Scientist: The target is a bacterial SMI1/KNR4 family protein: MTVRDFLHDIYTVADSSPICGIPAIRRLTASAINLRIPVSSGQFIDAFFNEQTGRTAFAFIENEKRLFGADNTGGWHVHPFDNPDLHETRDEAMVFSDFIKLIEARLQNKQA

The starting design is a 63-residue minibinder: NPPLEIKGLSLEDATEIMEVSHEFLNKEQFQDFLQRFLEGVKISGDVDVEDLKKVQKKFMARL

Backbone model:
Amino acid sequence: MTVRDFLHDIYTVADSSPICGIPAIRRLTASAINLRIPVSSGQFIDAFFNEQTGRTAFAFIENEKRLFGADNTGGWHVHPFDNPDLHETRDEAMVFSDFIKLIEARLQNKQA
Amino acid sequence: NPPLEIKGLSLEDATEIMEVSHEFLNKEQFQDFLQRFLEGVKISGDVDVEDLKKVQKKFMARL
């Protein structure tokens, strides 16, 4: 996977998601990309990928606090909504579409 | 939005990013992106100005 492929995936998933605004590239180097995807007022997703190391990270942030996260530093794990300080090991790699579905599910439960 | 940070990006890399962004952004969104992206590339100093002008013309012609 390249930075180009990662960007394409972020755009594809965000375009099909009812909760995502337009992804904005925040930082770009020869090997890495950081994007911010708006969700709602005070809420956004930071997405990171480094094509040389394979390091990947997603963070759902509200008012400067990470509410939910996933990254593969030391192996794939999540920082769950109910306690974001935890590291819950994940057997499978997480792609952006997986991350978005979990946020969508959480926000739908809170809209009622 | 914070300013777009660019570092170490080649002309080829810049072209690829513009191509992907052009695929997904509408005209107004792409014009806004392109302005901020090209300014970031200019500030980085990693790309020759004449080469940057060629890339800029290619995408302005597509708008």
């Amino acid at each position: 996977m390249t930075v180009r492929d990662f960007l394409h995936d972020i755009y594809t998933v965000a375009d099909s998601s009812p909760i995502c605004g337009i992804p904005a590239i925040r930082r770009l180097t020869a090997s890495a990309i950081n994007l911010r995807i708006p969700v709602s007022s005070g809420q956004f997703i930071d997405a990171f990928f480094n094509e040389q190391t394979g390091r990947t990270a997603f963070a759902f942030i509200e008012n400067e606090k990470r509410l939910f996260g996933a990254d593969n530093t030391g192996g794939w794990h999540v920082h769950p909504f109910d306690n974001p300080d935890l590291h819950e090991t994940r057997d499978e790699a997480m792609v952006f579409s997986d991350f978005i579905k979990l946020i969508e599910a959480r926000l739908q439960n809170k809209q009622a | 939005n914070p300013p777009l940070e660019i570092k170490g990006l080649s002309l080829e890399d810049a072209t690829e990013i513009m191509e992907v962004s052009h695929e997904f952004l509408n005209k107004e969104q792409f014009q806004d992106f392109l302005q901020r992206f090209l300014e970031g590339v200019k500030i980085s100093g990693d790309v020759d100005v004449e080469d940057l002008k060629k890339v800029q013309k290619k995408f302005m012609a597509r708008l």

How does it sit?

Colleague: A binder strand pairs with a target strand, E5 and K7 making backbone hydrogen bonds to target R26 and L28, with binder L4 and L9 packed alongside. The binder's first helix lays I17, V20 and F24 against the target helix bearing L7, H8 and Y11. These structures and all effects on binding are computed estimates, untested by experiment.

Scientist: What does L4I do?

Colleague: Binder L4, in a loop, rests on target I25 and R26. The mutant ranks better and becomes the reference, the design that subsequent substitutions build on. Isoleucine keeps only the target I25 contact, so its branching near the backbone may simply fit better.

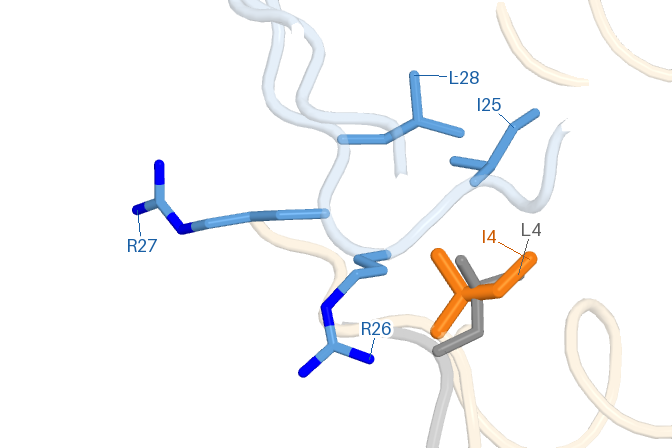
L4I beside target I25, R26, R27 and L28, with the old side chain gray, the new one orange and target residues blue. These views use one predicted model apiece and draw its polar contacts as dashes; the description keeps to bonds found in a majority of the models.

Scientist: And E5F/E23R?

Colleague: Binder E5 forms a salt bridge with target R27, while E23, on the first helix, hydrogen-bonds to target H8. The pair scores level with the reference, which stays. Phenylalanine loses the salt bridge but keeps the backbone pairing and packing, and arginine still bonds to H8. Neither negative charge seems essential.

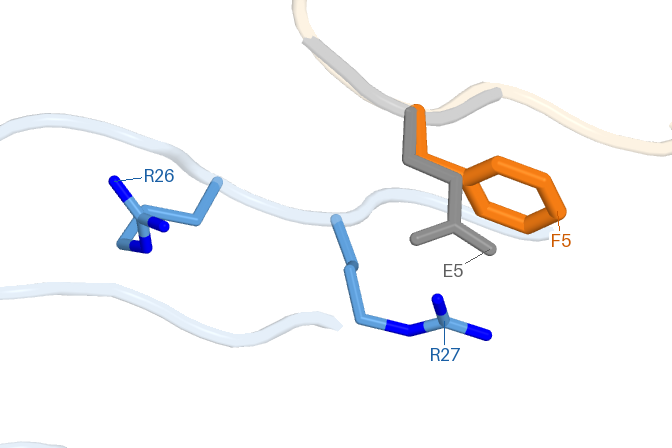
E5F beside target R26 and R27.

Scientist: What about R36M, in the second helix?

Colleague: Binder R36 hydrogen-bonds to the backbone of target I25. The substitution is predicted to be harmless, but is not carried forward. Methionine makes no lasting target contact, suggesting the bond adds little.

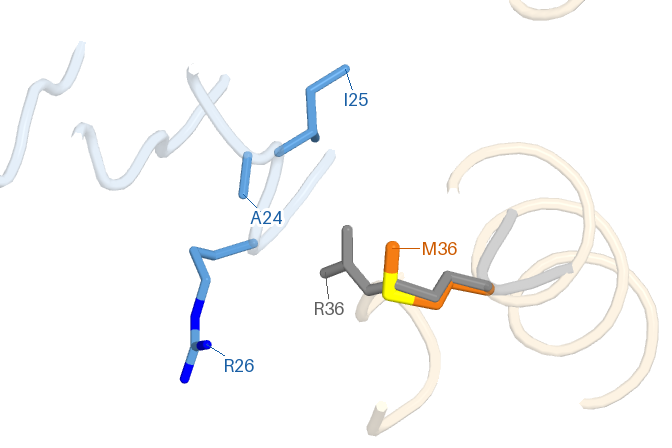
R36M near target A24, I25 and R26.

Scientist: How does D13Q/E23V fare?

Colleague: Both are on the first helix, where D13 grazes target A30 and E23 bonds to target H8. The ranking hardly moves, so the reference stands. Glutamine packs against A30 and bonds to its backbone, while valine lets go of H8. A gain and a loss could cancel, or both could be minor.

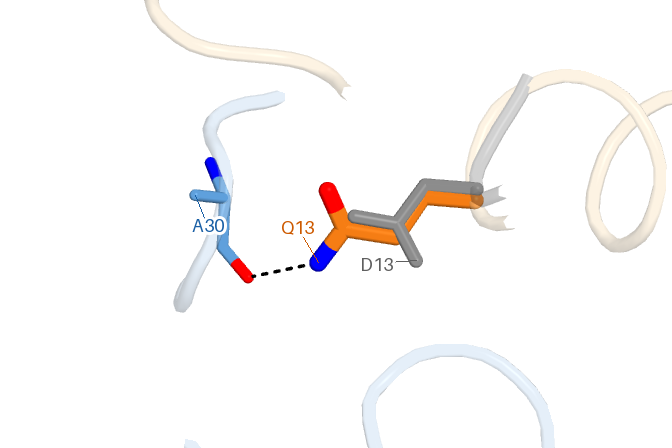
D13Q beside target A30.

Scientist: And E23A/L25R?

Colleague: This replaces the same partner of target H8, plus binder L25, a loop residue lying against target Y11. It ranks far worse and is dropped. No reliable bound arrangement emerges, so the new contacts are unknown. Since other mutants tolerate losing E23, I suspect the charged arginine replacing a hydrophobic contact, though it isn't tested alone.

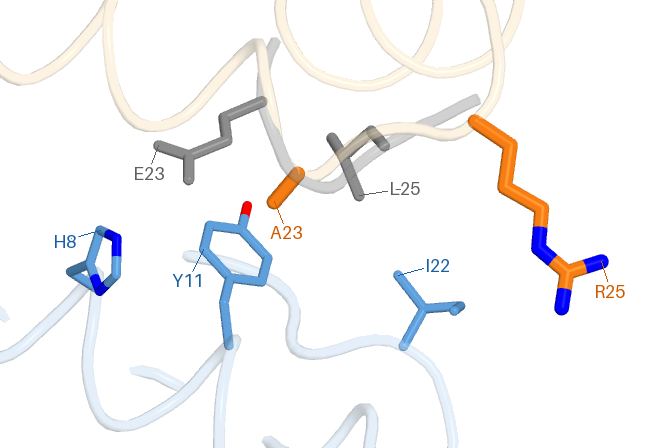
E23A/L25R laid onto the reference's pose, with target H8, Y11 and I22.

Scientist: What happens with S21N/R62Q?

Colleague: Binder S21, on the first helix, touches and hydrogen-bonds to target Y11; R62, on the third, has no persistent target contact. The mutant scores about the same and is set aside. Asparagine preserves both interactions with Y11 and glutamine stays off the interface, which plausibly explains the tie.

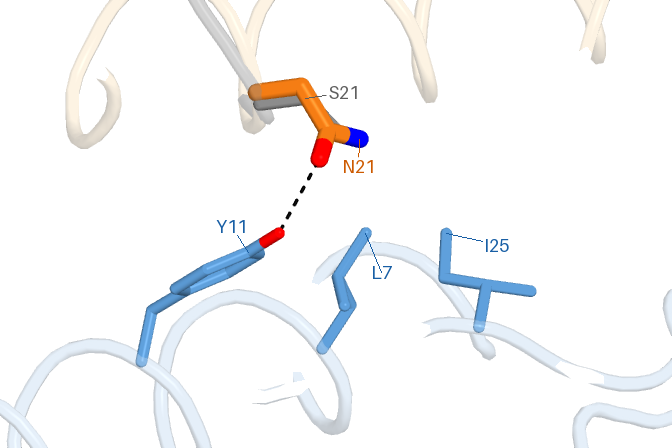
S21N with target L7, Y11 and I25.

Scientist: And E16D/I17T, in the first helix?

Colleague: Binder E16 leans on target R4, and I17 on target L7 and L28. Together the substitutions are predicted to be neutral, leaving the reference unchanged. Threonine retains only L28, while binder D16 and E19 form salt bridges with R4. The new charge pairing may offset lost hydrophobic packing.

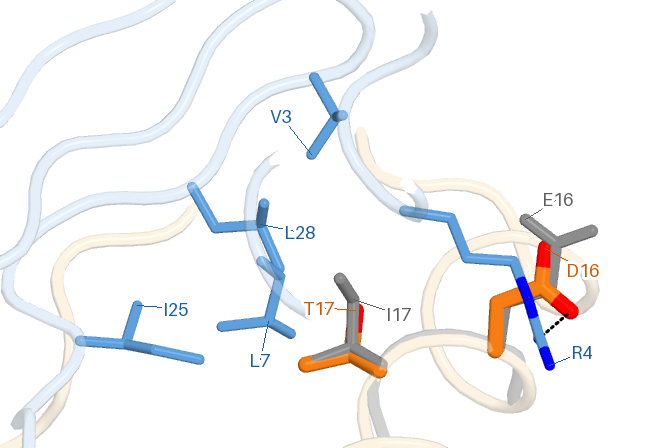
E16D/I17T with target V3, R4, L7, I25 and L28.

Scientist: What about I6W/F33N?

Colleague: Binder I6, on the strand, just brushes target L28, as F33, on the second helix, does target I25. This mutant scores far below the reference and is discarded. Tryptophan packs against L28 and asparagine leaves the target, which hardly explains such a drop. Perhaps the original residues support the binder's own core, where extra bulk or polarity would be disruptive.

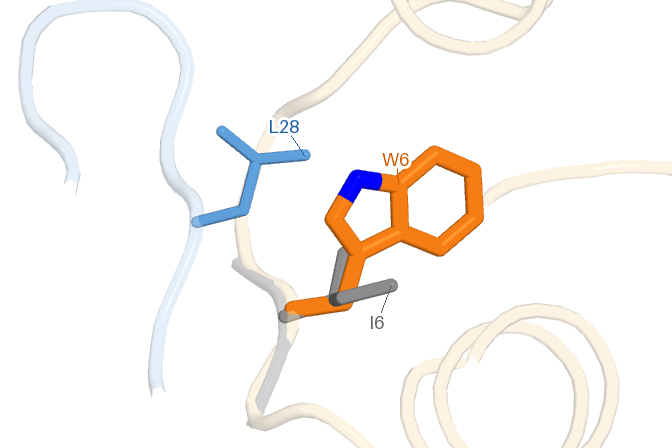
I6W beside target L28.

Scientist: And E16Q by itself?

Colleague: Binder E16 lies against target R4. The mutant ranks alongside the reference without replacing it. Glutamine, similar in shape but uncharged, keeps that contact, so the charge appears dispensable.

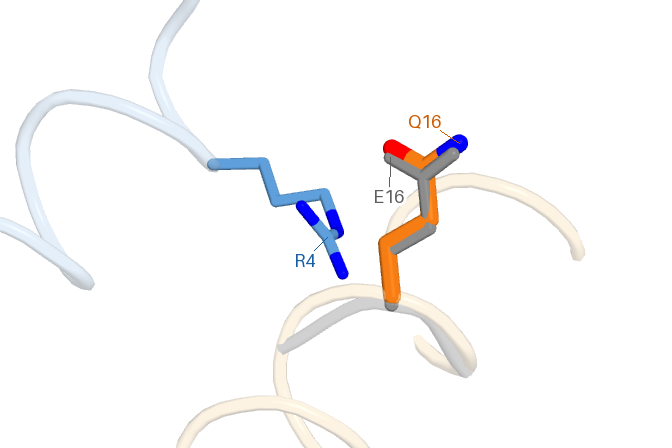
E16Q beside target R4.

Scientist: What does F24H do?

Colleague: Binder F24, on the first helix, covers target H8, Y11 and T12. Histidine is predicted to be harmless, though it isn't adopted. It packs against Y11 and hydrogen-bonds to H8, while binder E23 loses its own bond to H8. A polar ring can apparently make up for some lost packing.

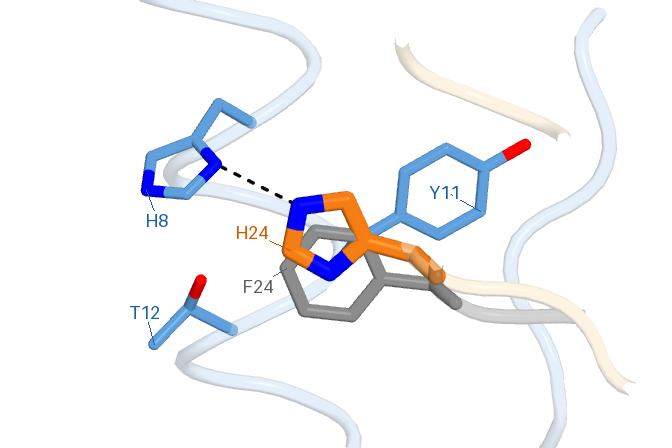
F24H with target H8, Y11 and T12.

Scientist: How about F33L/F59L?

Colleague: Binder F33 only skims target I25, and F59, on the third helix, has no regular target partner. The mutant scores above the reference and takes its place. Binder L33 still skims I25; elsewhere, binder I4 gains target L28 and binder E16 loses target R4. Smaller hydrophobic residues may let the binder settle differently, but neither substitution can be credited alone.

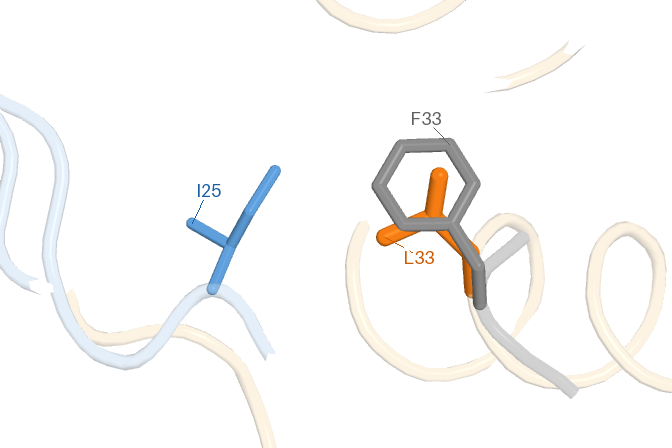
F33L beside target I25.

Scientist: And K7Q, on the strand?

Colleague: Binder K7 makes backbone hydrogen bonds with target L28 and A30. The ranking is essentially unchanged, so lysine stays. Glutamine keeps the L28 bond, loses the A30 bond and adds one to target R27, possibly an even trade.

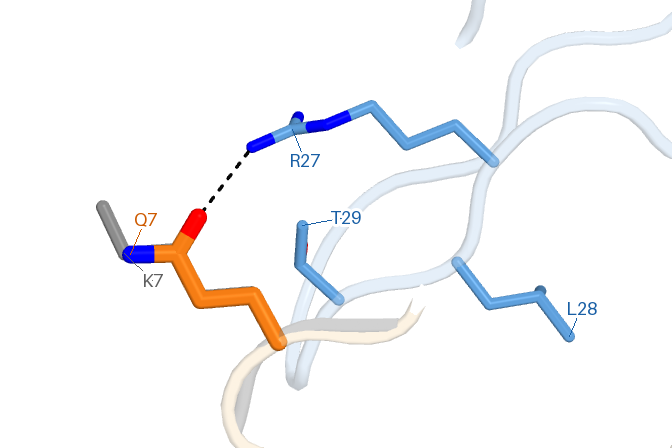
K7Q with target R27, L28 and T29.

Scientist: What about Q29L/L63F?

Colleague: Binder Q29, on the second helix, sits against I22 in a target loop, while the binder's terminal L63 makes no stable target contact. The pair is predicted to be helpful and joins the reference. Binder L29 still meets I22, and F63 stays clear of the target. Leucine probably suits that hydrophobic neighbor better, although the terminal substitution may contribute.

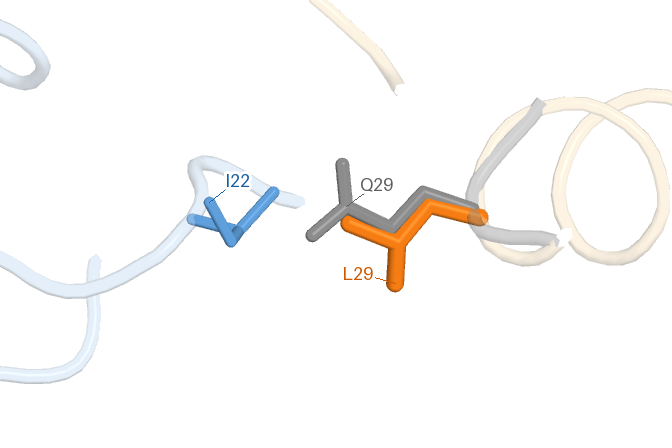
Q29L beside target I22.

Scientist: How does L9T/E23S compare?

Colleague: Binder L9, in a loop, contacts target L28, and E23 bonds to target H8. It ranks about equal and isn't kept. Threonine still touches L28 and hydrogen-bonds to the backbone of target L28 and T29. Those bonds may compensate as serine loses H8 and binder I4 loses L28.

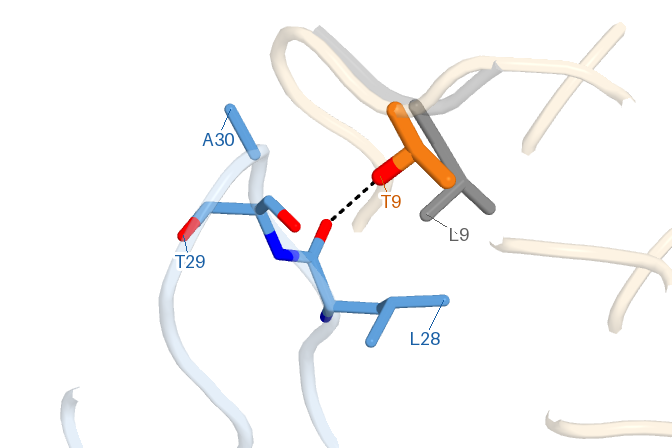
L9T with target L28, T29 and A30.

Scientist: And I6R/K7L?

Colleague: On the binder strand, I6 lightly touches target L28, and K7 pairs with the backbone of target L28 and A30. The combination is predicted to be very harmful and is rejected. Arginine only brushes L28, and leucine loses the backbone bonds, merely grazing target T29 and A30. Binder E5 also loses its bond to target R26, and binder E23 its bond to target H8. A charge at hydrophobic position 6 may dislodge the strand, but K7L could share responsibility.

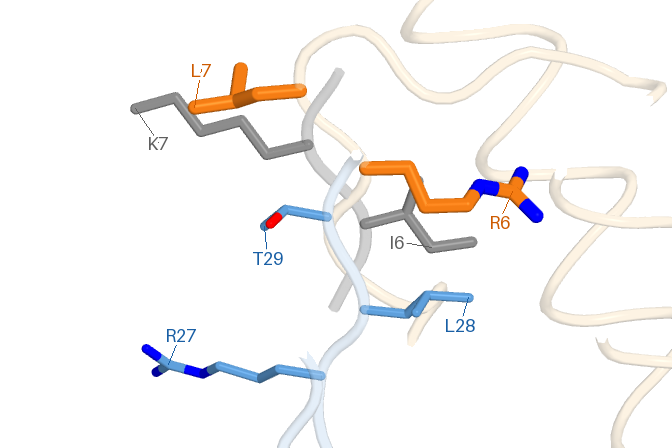
I6R/K7L with target R27, L28 and T29.

Scientist: What does E5Y do?

Colleague: Binder E5 pairs with the backbone of target R26 and L28 and forms a salt bridge with target R27. The mutant scores on a par with the reference, which is retained. Tyrosine keeps the backbone bonds and lies against R27 without the salt bridge, while binder I4 loses target L28. As with phenylalanine, pairing and packing seem sufficient.

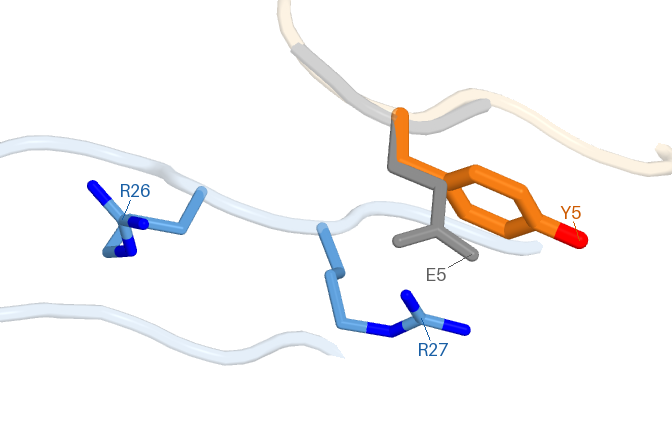
E5Y beside target R26 and R27.

Scientist: Which design ranks best overall?

Colleague: The one carrying L4I/Q29L/F33L/F59L/L63F: NPPIEIKGLSLEDATEIMEVSHEFLNKELFQDLLQRFLEGVKISGDVDVEDLKKVQKKLMARF

It ranks far better than the start, and its interface is predicted with confidence.

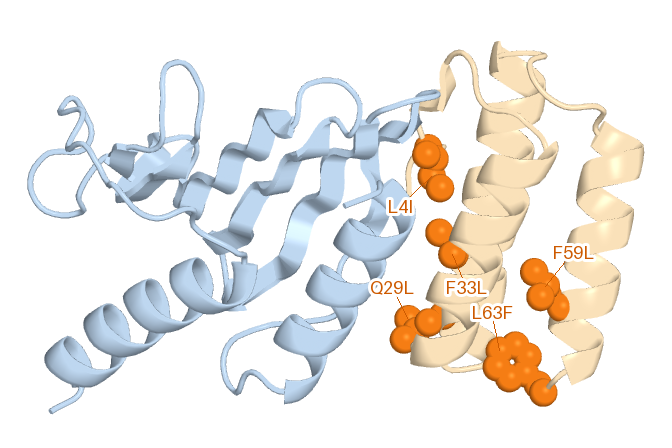
The final complex, with the target pale blue, the binder pale orange and side chains differing from the start as orange spheres.

Scientist: So what does this target want from a binder?

Colleague: The predictions favor intact backbone pairing from binder positions 5 and 7 to the target strand around R26 and L28, with hydrophobic I4, L9, I17 and F37 of the binder gathered around L28. Against the target helix, they favor keeping binder V20, although it is never varied, with a small hydrogen-bonding residue at 21 and a ring at 24 facing target Y11. Leucines at binder 29 and 33, near target I22 and I25, are also favored, each as part of a pair of substitutions.

The charges at binder 5, 16, 23 and 36 look negotiable, and added polar contacts bring no clear gain in these mutants. The likely things to avoid, all inferred from double mutants, are arginine at binder 25, bulk or charge at 6, a polar residue at 33, and anything that loosens the strand pairing.